Client: The target is a peptidase S24/S26A/S26B/S26C domain-containing protein from Sporolactobacillus.

Target sequence: MNAAIKHVNYDLGVFKIQLEPTRVVRLPFVTNLKQGQLIQDGSKNRDSLYPYTVHEGEHVFPKTFALDSLNVNITDFIGIKHFPVWIIEPRNLFIEGDRVIIQTTDHRLFAGKSKLLTNQSLILRNNEDVNCEVLDFSSIHFIGRFARGISMI

Starting minibinder: MSPFYRELLQPLRLVIELSNGARVPISRFDDDGPFPVITDSAEDAEIVKRELRAFARERGLGASPEAIRALLRQFVAAAAEEDDD

This is the structural model for those sequences.
């Protein structure tokens, strides 16, 4: 009868458990990156969808997609290979400090923390803010923000 | 609606707040399947799994994946019973 959903909190000493209402959105599910293909904007001609549970207060940006990371060859400076699924927000504008996935025009993949170096290049850093790779914008095919990873229990 | 979208009817999710302040959702209520842990931190994902295993062991349930999922289902079921009020 009541549609209201209560938040329930349990304090278990070392962590707290909260139960809350949720919603799920269907994201395009990109599974062909392991084959070295270029990431395409939009999810044209794909029948695969990933049910993504939206985090409380999260705004799901347009063109957000899920990416199957299994067997993907990536130079990963930030440890996202731990997650079998990546939630990626494609961006038209470079956002400094964000954790990003970059694909170059020659199909190489990188994950790192982005920082603008010049008006023509950026640096990828690791989690300790050590400079790891310099990429020219002219060599970049795709850049997207790594929003979240999905692991399974 | 396709069978793939059955999981879209999850009324509740678990959010685990770690002692470091991180809030880690564990979502998608599915009695037969794994629970997705949603985070941008590999370390936090491992902490969540480790702490759930320890908690399950303290309750005599063991720490198998099946035991952890049974524990999570019990938390969700308890919340659903409270919603009957």
């Amino acid at each position: 009868m009541n549609a209201a959903i209560k938040h329930v909190n349990y304090d278990l000493g070392v962590f707290k458990i909260q139960l809350e209402p949720t919603r799920v959105v269907r994201l395009p599910f990109v599974t062909n990156l392991k084959q070295g293909q270029l990431i395409q904007d939009g999810s044209k001609n794909r029948d695969s969808l990933y049910p993504y549970t939206v985090h409380e207060g999260e705004h799901v940006f347009p063109k957000t997609f899920a990416l199957d990371s299994l067997n993907v060859n990536i130079t990963d400076f930030i440890g996202i290979k731990h997650f079998p699924v990546w939630i990626i927000e494609p961006r038209n504008l470079f956002i400094e400090g964000d954790r990003v996935i970059i694909q170059t025009t020659d199909h190489r993949l990188f994950a790192g923390k982005s920082k603008l170096l010049t008006n023509q290049s950026l640096i990828l850093r690791n989690n300790e803010d050590v400079n790891c790779e310099v990429l020219d914008f002219s060599s970049i095919h795709f850049i997207g923000r790594f929003a979240r990873g999905i692991s399974m229990i | 609606m396709s069978p793939f979208y059955r999981e879209l009817l999850q009324p509740l999710r678990l959010v685990i707040e770690l002692s470091n302040g991180a809030r880690v959702p564990i979502s998608r209520f599915d009695d037969d399947g794994p629970f997705p842990v949603i985070t941008d931190s590999a370390e936090d994902a491992e902490i969540v799994k480790r702490e759930l295993r320890a908690f399950a062991r303290e309750r005599g349930l063991g720490a198998s994946p099946e035991a952890i999922r049974a524990l999570l289902r019990q938390f969700v079921a308890a919340a659903a019973e409270e919603d009957d009020d």

Consultant: All structures and changes in binding discussed here are computed predictions, unconfirmed by measurement.

Client: The first trial changes the binder's Arg13 to Gln and Glu82 to Ile. What happens?

Consultant: It ranks about the same, so the starting design remains the baseline. Gln13, on the binder's first strand, keeps the backbone hydrogen bond to target Glu20 but loses the salt bridge, suggesting that the charge pair is dispensable. Ile82 rests against target Val8, as the glutamate does.

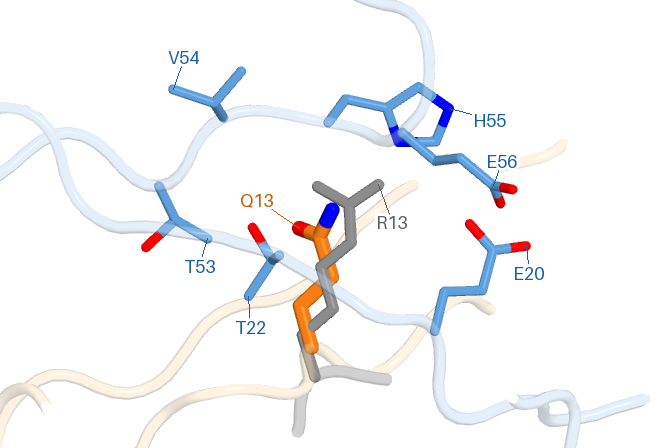
Arg13 to Gln, with the old side chain gray, the new one orange and target residues, including Glu20, Thr22 and His55, blue. In every panel, a dashed line is a polar contact in that particular model; the text counts only contacts that most of the models share.

Client: What about Ile16 to Thr, Val37 to Tyr and Ala79 to Leu?

Consultant: Predicted affinity decreases. In the baseline, Ile16 touches target Phe15, Val37 meets target Ser151 and Ile153, and Ala79 meets target Leu19. The variant has no reliable placement, so lost hydrophobic contact at 16 or crowding at 37 is only a guess.

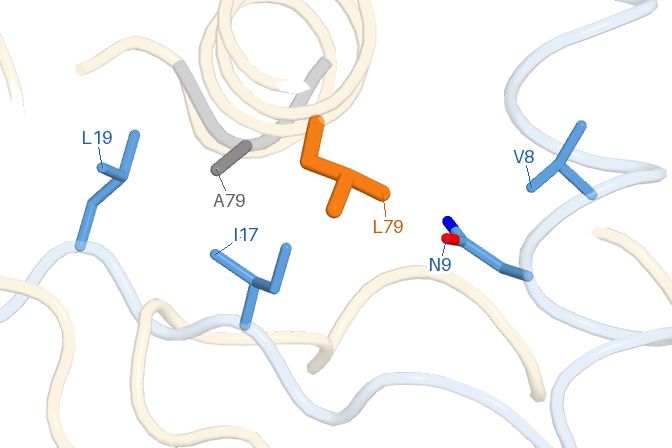
Ala79 to Leu near target Val8, Ile17 and Leu19.

Client: And Phe4 to Leu, Val15 to Phe and Ser41 to Ile?

Consultant: That ranks worse, with an uncertain binding geometry. Positions 4 and 41 contribute little contact in the baseline, whereas Val15 pairs its backbone with target Gln18 and lies against target Glu20. A bulky ring might disturb that strand pairing.

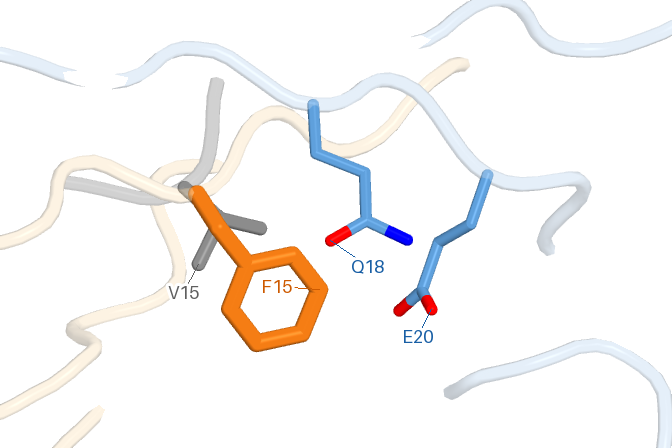
Val15 to Phe beside target Gln18 and Glu20.

Client: How do Arg13 to Lys and Thr39 to Ala fare?

Consultant: The pair is predicted to bind more weakly, and no dependable complex emerges. Lysine keeps the charge but may not reproduce arginine's bonds to target Glu20 and Val54. Alanine trims a third-strand side chain that touches target Phe83. Either could matter.

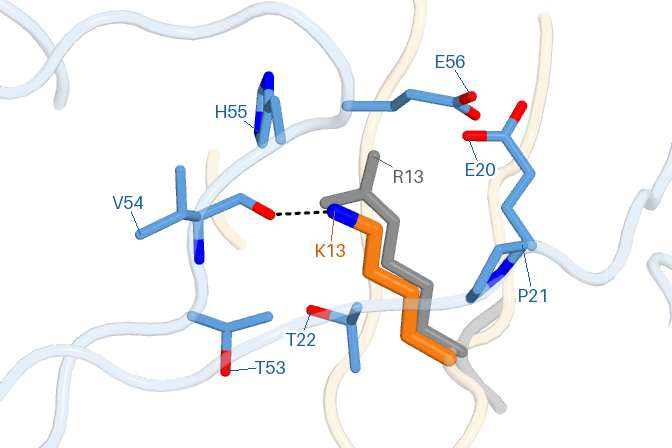
Arg13 to Lys near target Glu20, Val54 and His55.

Client: What comes of Glu51 to Met with Ala79 to Leu?

Consultant: Predicted affinity increases greatly, and both mutations enter the baseline. On the second helix, Met51 keeps contact with target Phe15 and exchanges target Val14 for Tyr10. On the third, Leu79 reaches target Ala4, Ile17 and Gln18 as well as Leu19. Both plausibly bury more hydrophobic surface, though their shares cannot be separated. Leu79 also appears in the second trial, so a losing combination need not condemn each member.

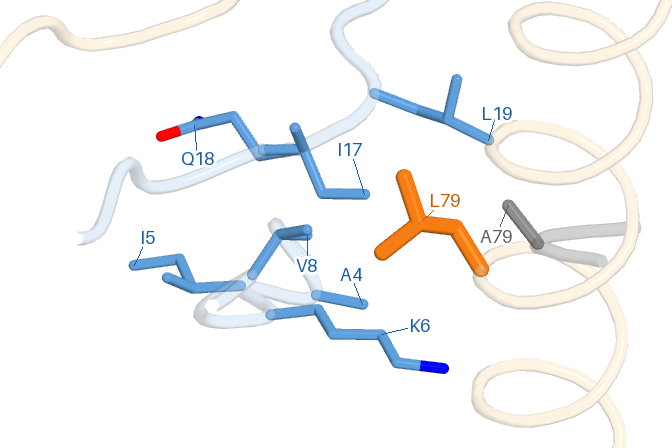
Ala79 to Leu among target Ala4, Ile17, Gln18 and Leu19.

Client: From there, what about Ile38 to Val, Ala54 to Ile and Ile68 to His?

Consultant: It ranks far worse and cannot be placed with confidence. The original residues all make packing contacts: Ile38 with target Arg148 and Ile150, Ala54 with target Tyr10, and Ile68 with target Ile153. Altering their size or polarity may spoil the fit.

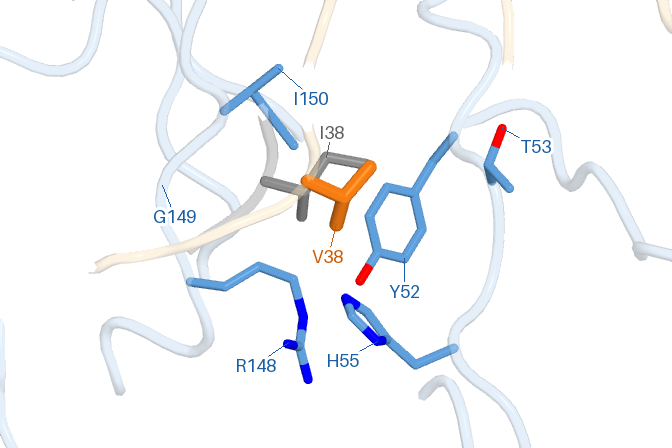
Ile38 to Val near target Tyr52, Arg148 and Ile150.

Client: And Leu12 to Tyr with Asp83 to Arg?

Consultant: Predicted affinity decreases sharply. Binder Leu12 sits against target Met1, Leu19 and Pro21, a nonpolar patch that may suit tyrosine less well. Asp83 only grazes the target's N-terminus. Without a trustworthy model of the new complex, the cause stays open.

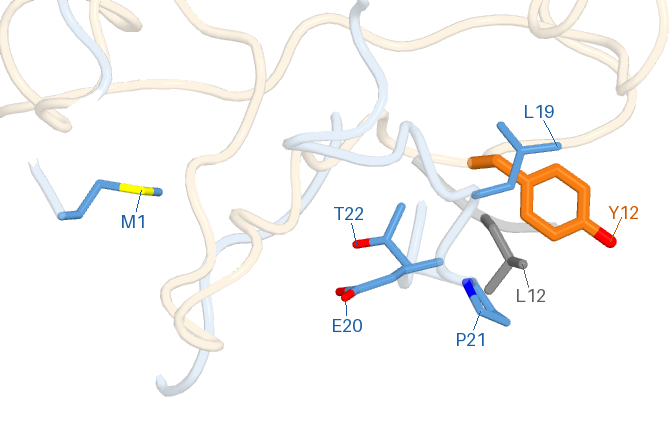
Leu12 to Tyr beside target Met1, Leu19 and Pro21.

Client: What do Pro25 to Ile and Glu82 to Ala do?

Consultant: The design is predicted to bind much more weakly. Ile25 gains contact with target His55, while Ala82 gives up faint contacts with target Ala4 and Lys6. Elsewhere, binder Leu14 leaves target Leu19 and binder Glu46 leaves target His82, perhaps reflecting a shift in how the binder sits.

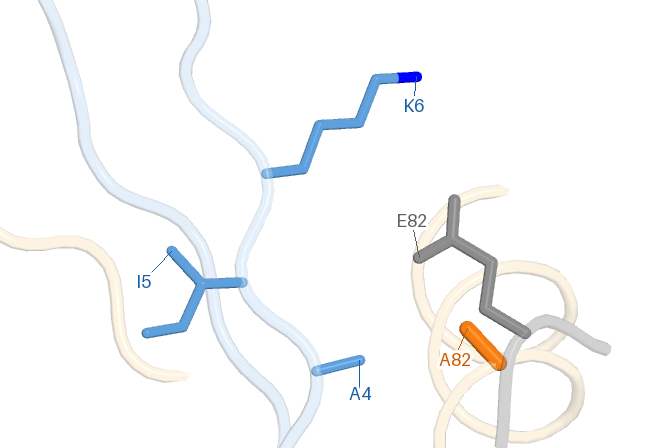
Glu82 to Ala near target Ala4, Ile5 and Lys6.

Client: How about Glu17 to Lys, Phe35 to Thr and Glu82 to Asp?

Consultant: That ranks far worse, with no convincing bound arrangement. Glu17 pairs with target Lys16 in the baseline, so lysine there could bring repulsion. Phe35 makes a backbone bond to target Ile153, which its replacement might also unsettle.

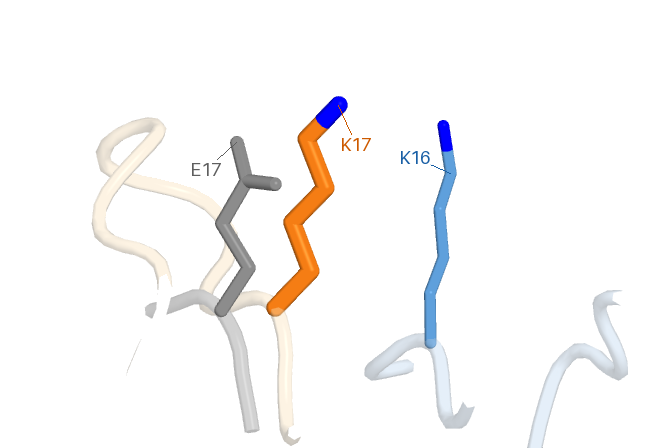
Glu17 to Lys opposite target Lys16.

Client: And Glu17 to Thr, Glu82 to Ala and Asp84 to Leu?

Consultant: This is predicted to bind more tightly, and all three join the baseline. Thr17 keeps the backbone bond and packing with target Lys16, while Ala82 and Leu84 have no consistent partner. The contacts do not explain the gain, although threonine's preference for strands could help.

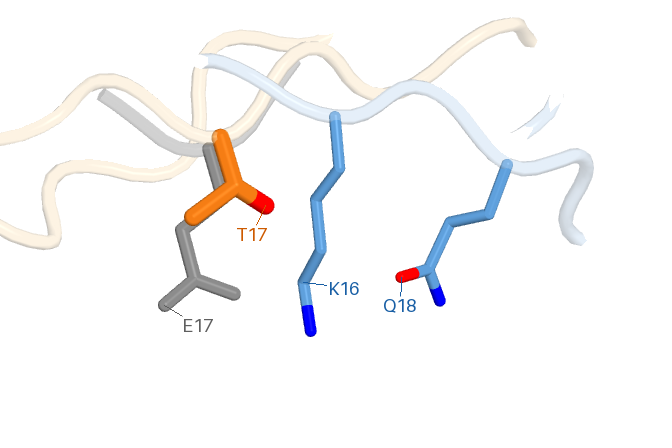
Glu17 to Thr beside target Lys16 and Gln18.

Client: What follows from Ile16 to Tyr, Thr17 to Trp and Arg69 to Tyr?

Consultant: A large decrease in predicted affinity, leaving the binder's position unresolved. Adjacent aromatics may crowd the strand beside target Phe15 and Lys16. Tyr69 also replaces an arginine that hydrogen-bonds to the backbone of target Ile153.

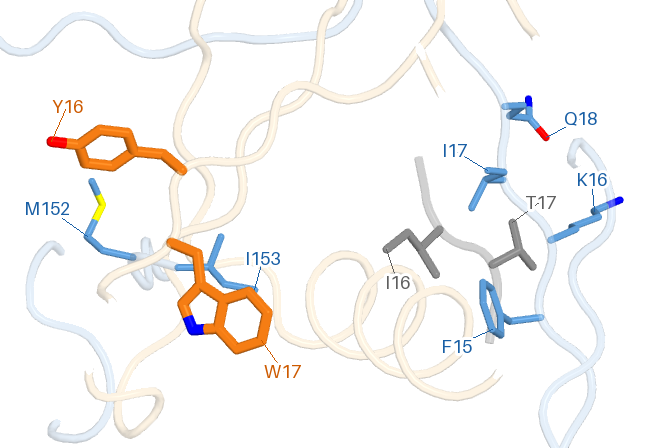
Ile16 to Tyr and Thr17 to Trp, overlaid on the baseline's pose, near target Phe15, Lys16 and Ile17.

Client: What about Phe35 to Tyr with Asp83 to Arg?

Consultant: It ranks far worse. Tyr35 retains the backbone bond to target Ile153 but no longer nestles against it, and Arg83 meets target Met1. Binder Ala42 and Glu46 both lose target His82, so the cost may extend beyond the mutated sites.

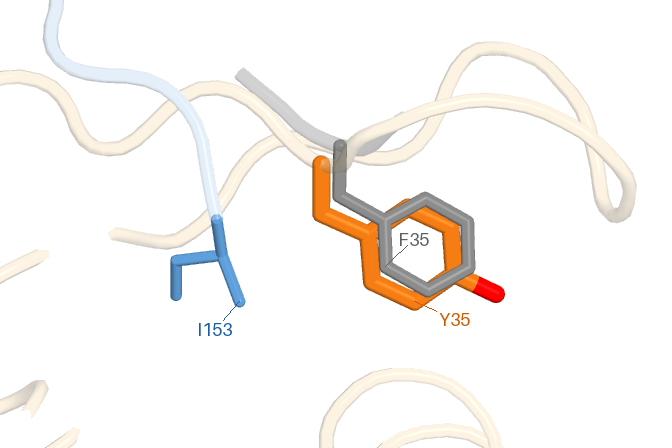
Phe35 to Tyr next to target Ile153.

Client: And Pro11 to Lys with Arg13 to Phe?

Consultant: The pair ranks better and becomes the baseline. Lys11 preserves proline's backbone bonds to target Thr22. Phe13 gives up the salt bridge to target Glu20 but keeps the backbone pairing, and covers target Thr53 and Val54 as well as Thr22 and His55. That surface may prefer a broad ring to a charge. Binder Leu12 also gains a backbone bond to target Thr22, and either mutation could contribute.

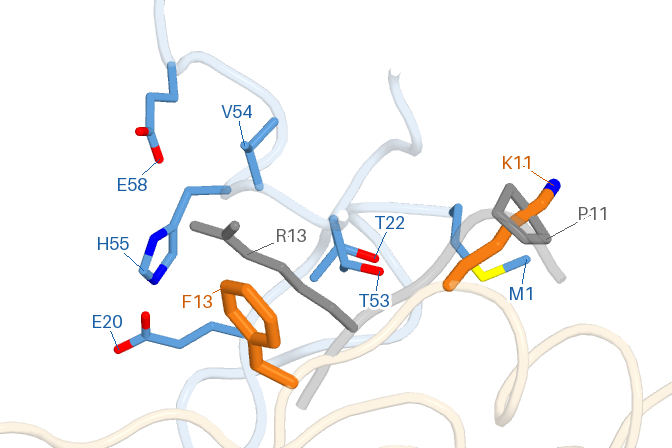
Arg13 to Phe and Pro11 to Lys with target Glu20, Thr22, Thr53, Val54 and His55.

Client: How do Leu12 to Tyr, Phe13 to Lys and Ser41 to Asp compare?

Consultant: Predicted binding is much weaker. Tyr12 adds contacts with target Glu20 and Pro21 but loses the bond to Thr22. Lys13 bonds to the backbone of target Val54 yet forfeits the ring's broad packing, a plausible cost. Asp41, like serine, only brushes target Phe83.

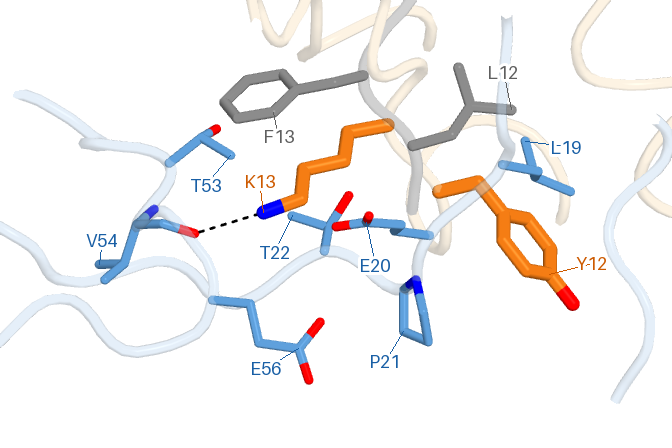
Phe13 to Lys and Leu12 to Tyr near target Leu19, Glu20, Thr22 and Val54.

Client: What about Lys11 to Arg and Pro36 to Gln?

Consultant: Predicted affinity decreases steeply. Arg11 keeps the bonds to target Thr22, and Gln36 adds target Tyr50 and Ile150 to its Met152 contact. However, binder Val37, Phe55 and Leu72 lose packing with target Ser151, Phe15 and Ile153, respectively. Proline's rigidity may help hold this region in shape.

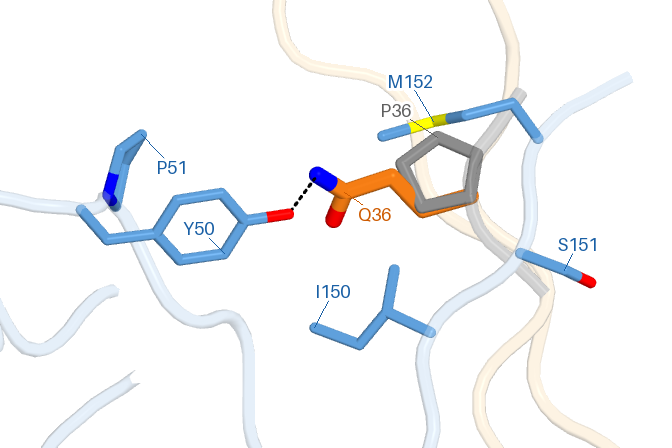
Pro36 to Gln beside target Tyr50, Ile150 and Met152.

Client: Suppose Pro36 to Gln comes with Phe75 to Ile and Asp83 to Arg?

Consultant: That ranks far worse. Gln36 again bonds to target Tyr50. Ile75 touches target Ile5 in place of the hydrophobic group of Leu12, Phe15 and Ile17. In this baseline, Asp83 bonds to the backbone of target Lys6 and Val8, and arginine loses both links. Any of the three could be responsible.

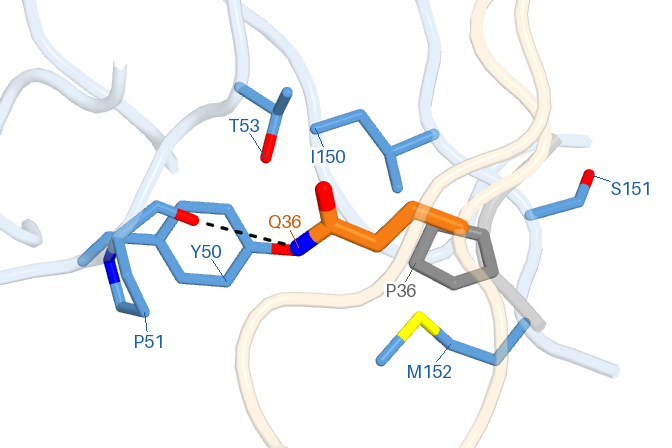
Pro36 to Gln near target Tyr50, Pro51 and Met152.

Client: And Ser19 to Pro with Ala42 to Asp?

Consultant: The variant is predicted to bind far more weakly. Pro19 gains contact with target Gly13 and Phe15. Asp42 hydrogen-bonds to target His82, but both it and binder Thr39 lose target Phe83. A charge may be poorly tolerated where alanine fits against these rings, though proline could also strain its loop.

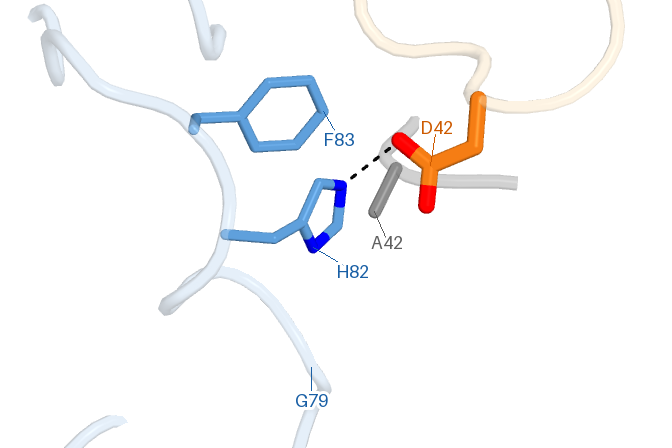
Ala42 to Asp beside target His82 and Phe83.

Client: What happens with Leu12 to Tyr and Val37 to Ala?

Consultant: It ranks much worse. Tyr12 adds target Glu20 and Pro21, this time keeping the Thr22 bond, so losing that bond cannot explain every tyrosine result. Ala37 still pairs with the backbone of target Ser151 but loses its packing there, possibly leaving a gap.

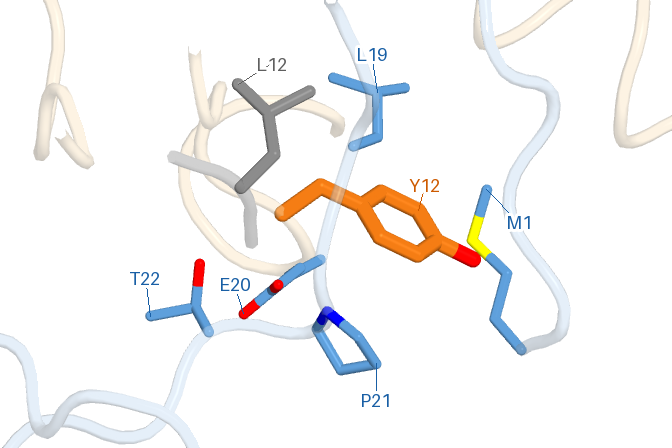
Leu12 to Tyr alongside target Leu19, Glu20, Pro21 and Thr22.

Client: How about Ser41 to Asp with Phe75 to Ile?

Consultant: Predicted affinity decreases greatly, and the bound structure is uncertain. Ser41 has only a marginal contact with target Phe83, so removing the ring that meets target Leu12, Phe15 and Ile17 seems the likelier cause, though it is not isolated.

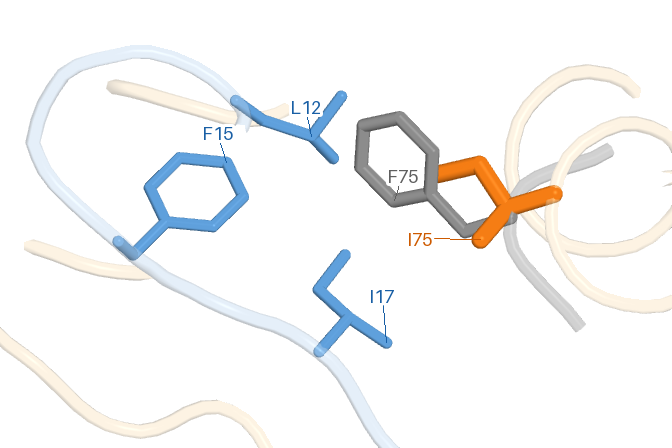
Phe75 to Ile near target Leu12, Phe15 and Ile17.

Client: Which design is best overall?

Consultant: The one carrying Pro11 to Lys, Arg13 to Phe, Glu17 to Thr, Glu51 to Met, Ala79 to Leu, Glu82 to Ala and Asp84 to Leu. It is predicted to bind far more tightly than the start, with a confidently modelled interface.

Its sequence: MSPFYRELLQKLFLVITLSNGARVPISRFDDDGPFPVITDSAEDAEIVKRMLRAFARERGLGASPEAIRALLRQFVAALAEADLD

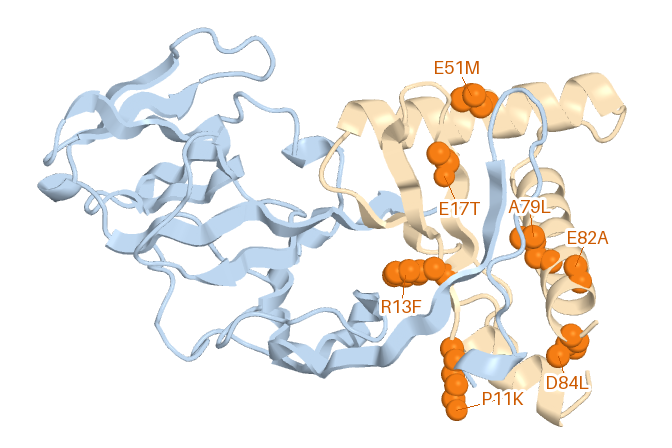
The whole final complex, with the target pale blue, the binder pale orange and side chains that differ from the start as orange spheres.

Client: So what does this target want from a binder?

Consultant: The predictions favor two stretches of backbone pairing: binder residues 11 to 17 along target Thr22 to Lys16, and binder residues 35 to 39 along target Ile153 to Gly149. The preferred design has leucine at 12, an aromatic ring at 13, proline at 36, and beta-branched side chains, which suit strands, at 15 to 17 and 37 to 39.

Around these, they favor hydrophobic cover. Binder Met51, Phe55 and Phe75 gather at target Phe15, Leu79 reaches target Ile17 and Leu19, and Ile68 and Leu72 meet target Ile153. A small residue at 42 fits target His82 and Phe83, while binder Lys49, Arg69 and Asp83 supply hydrogen bonds to the target backbone.

They disfavor combinations containing tyrosine at 12, lysine at 13 or 17, glutamine at 36, aspartate at 41 or 42, isoleucine at 75 or arginine at 83. Because every trial combines mutations, each preference is an inference. Above all, the predictions favor adding nonpolar contact while preserving the strand pairing and existing packing.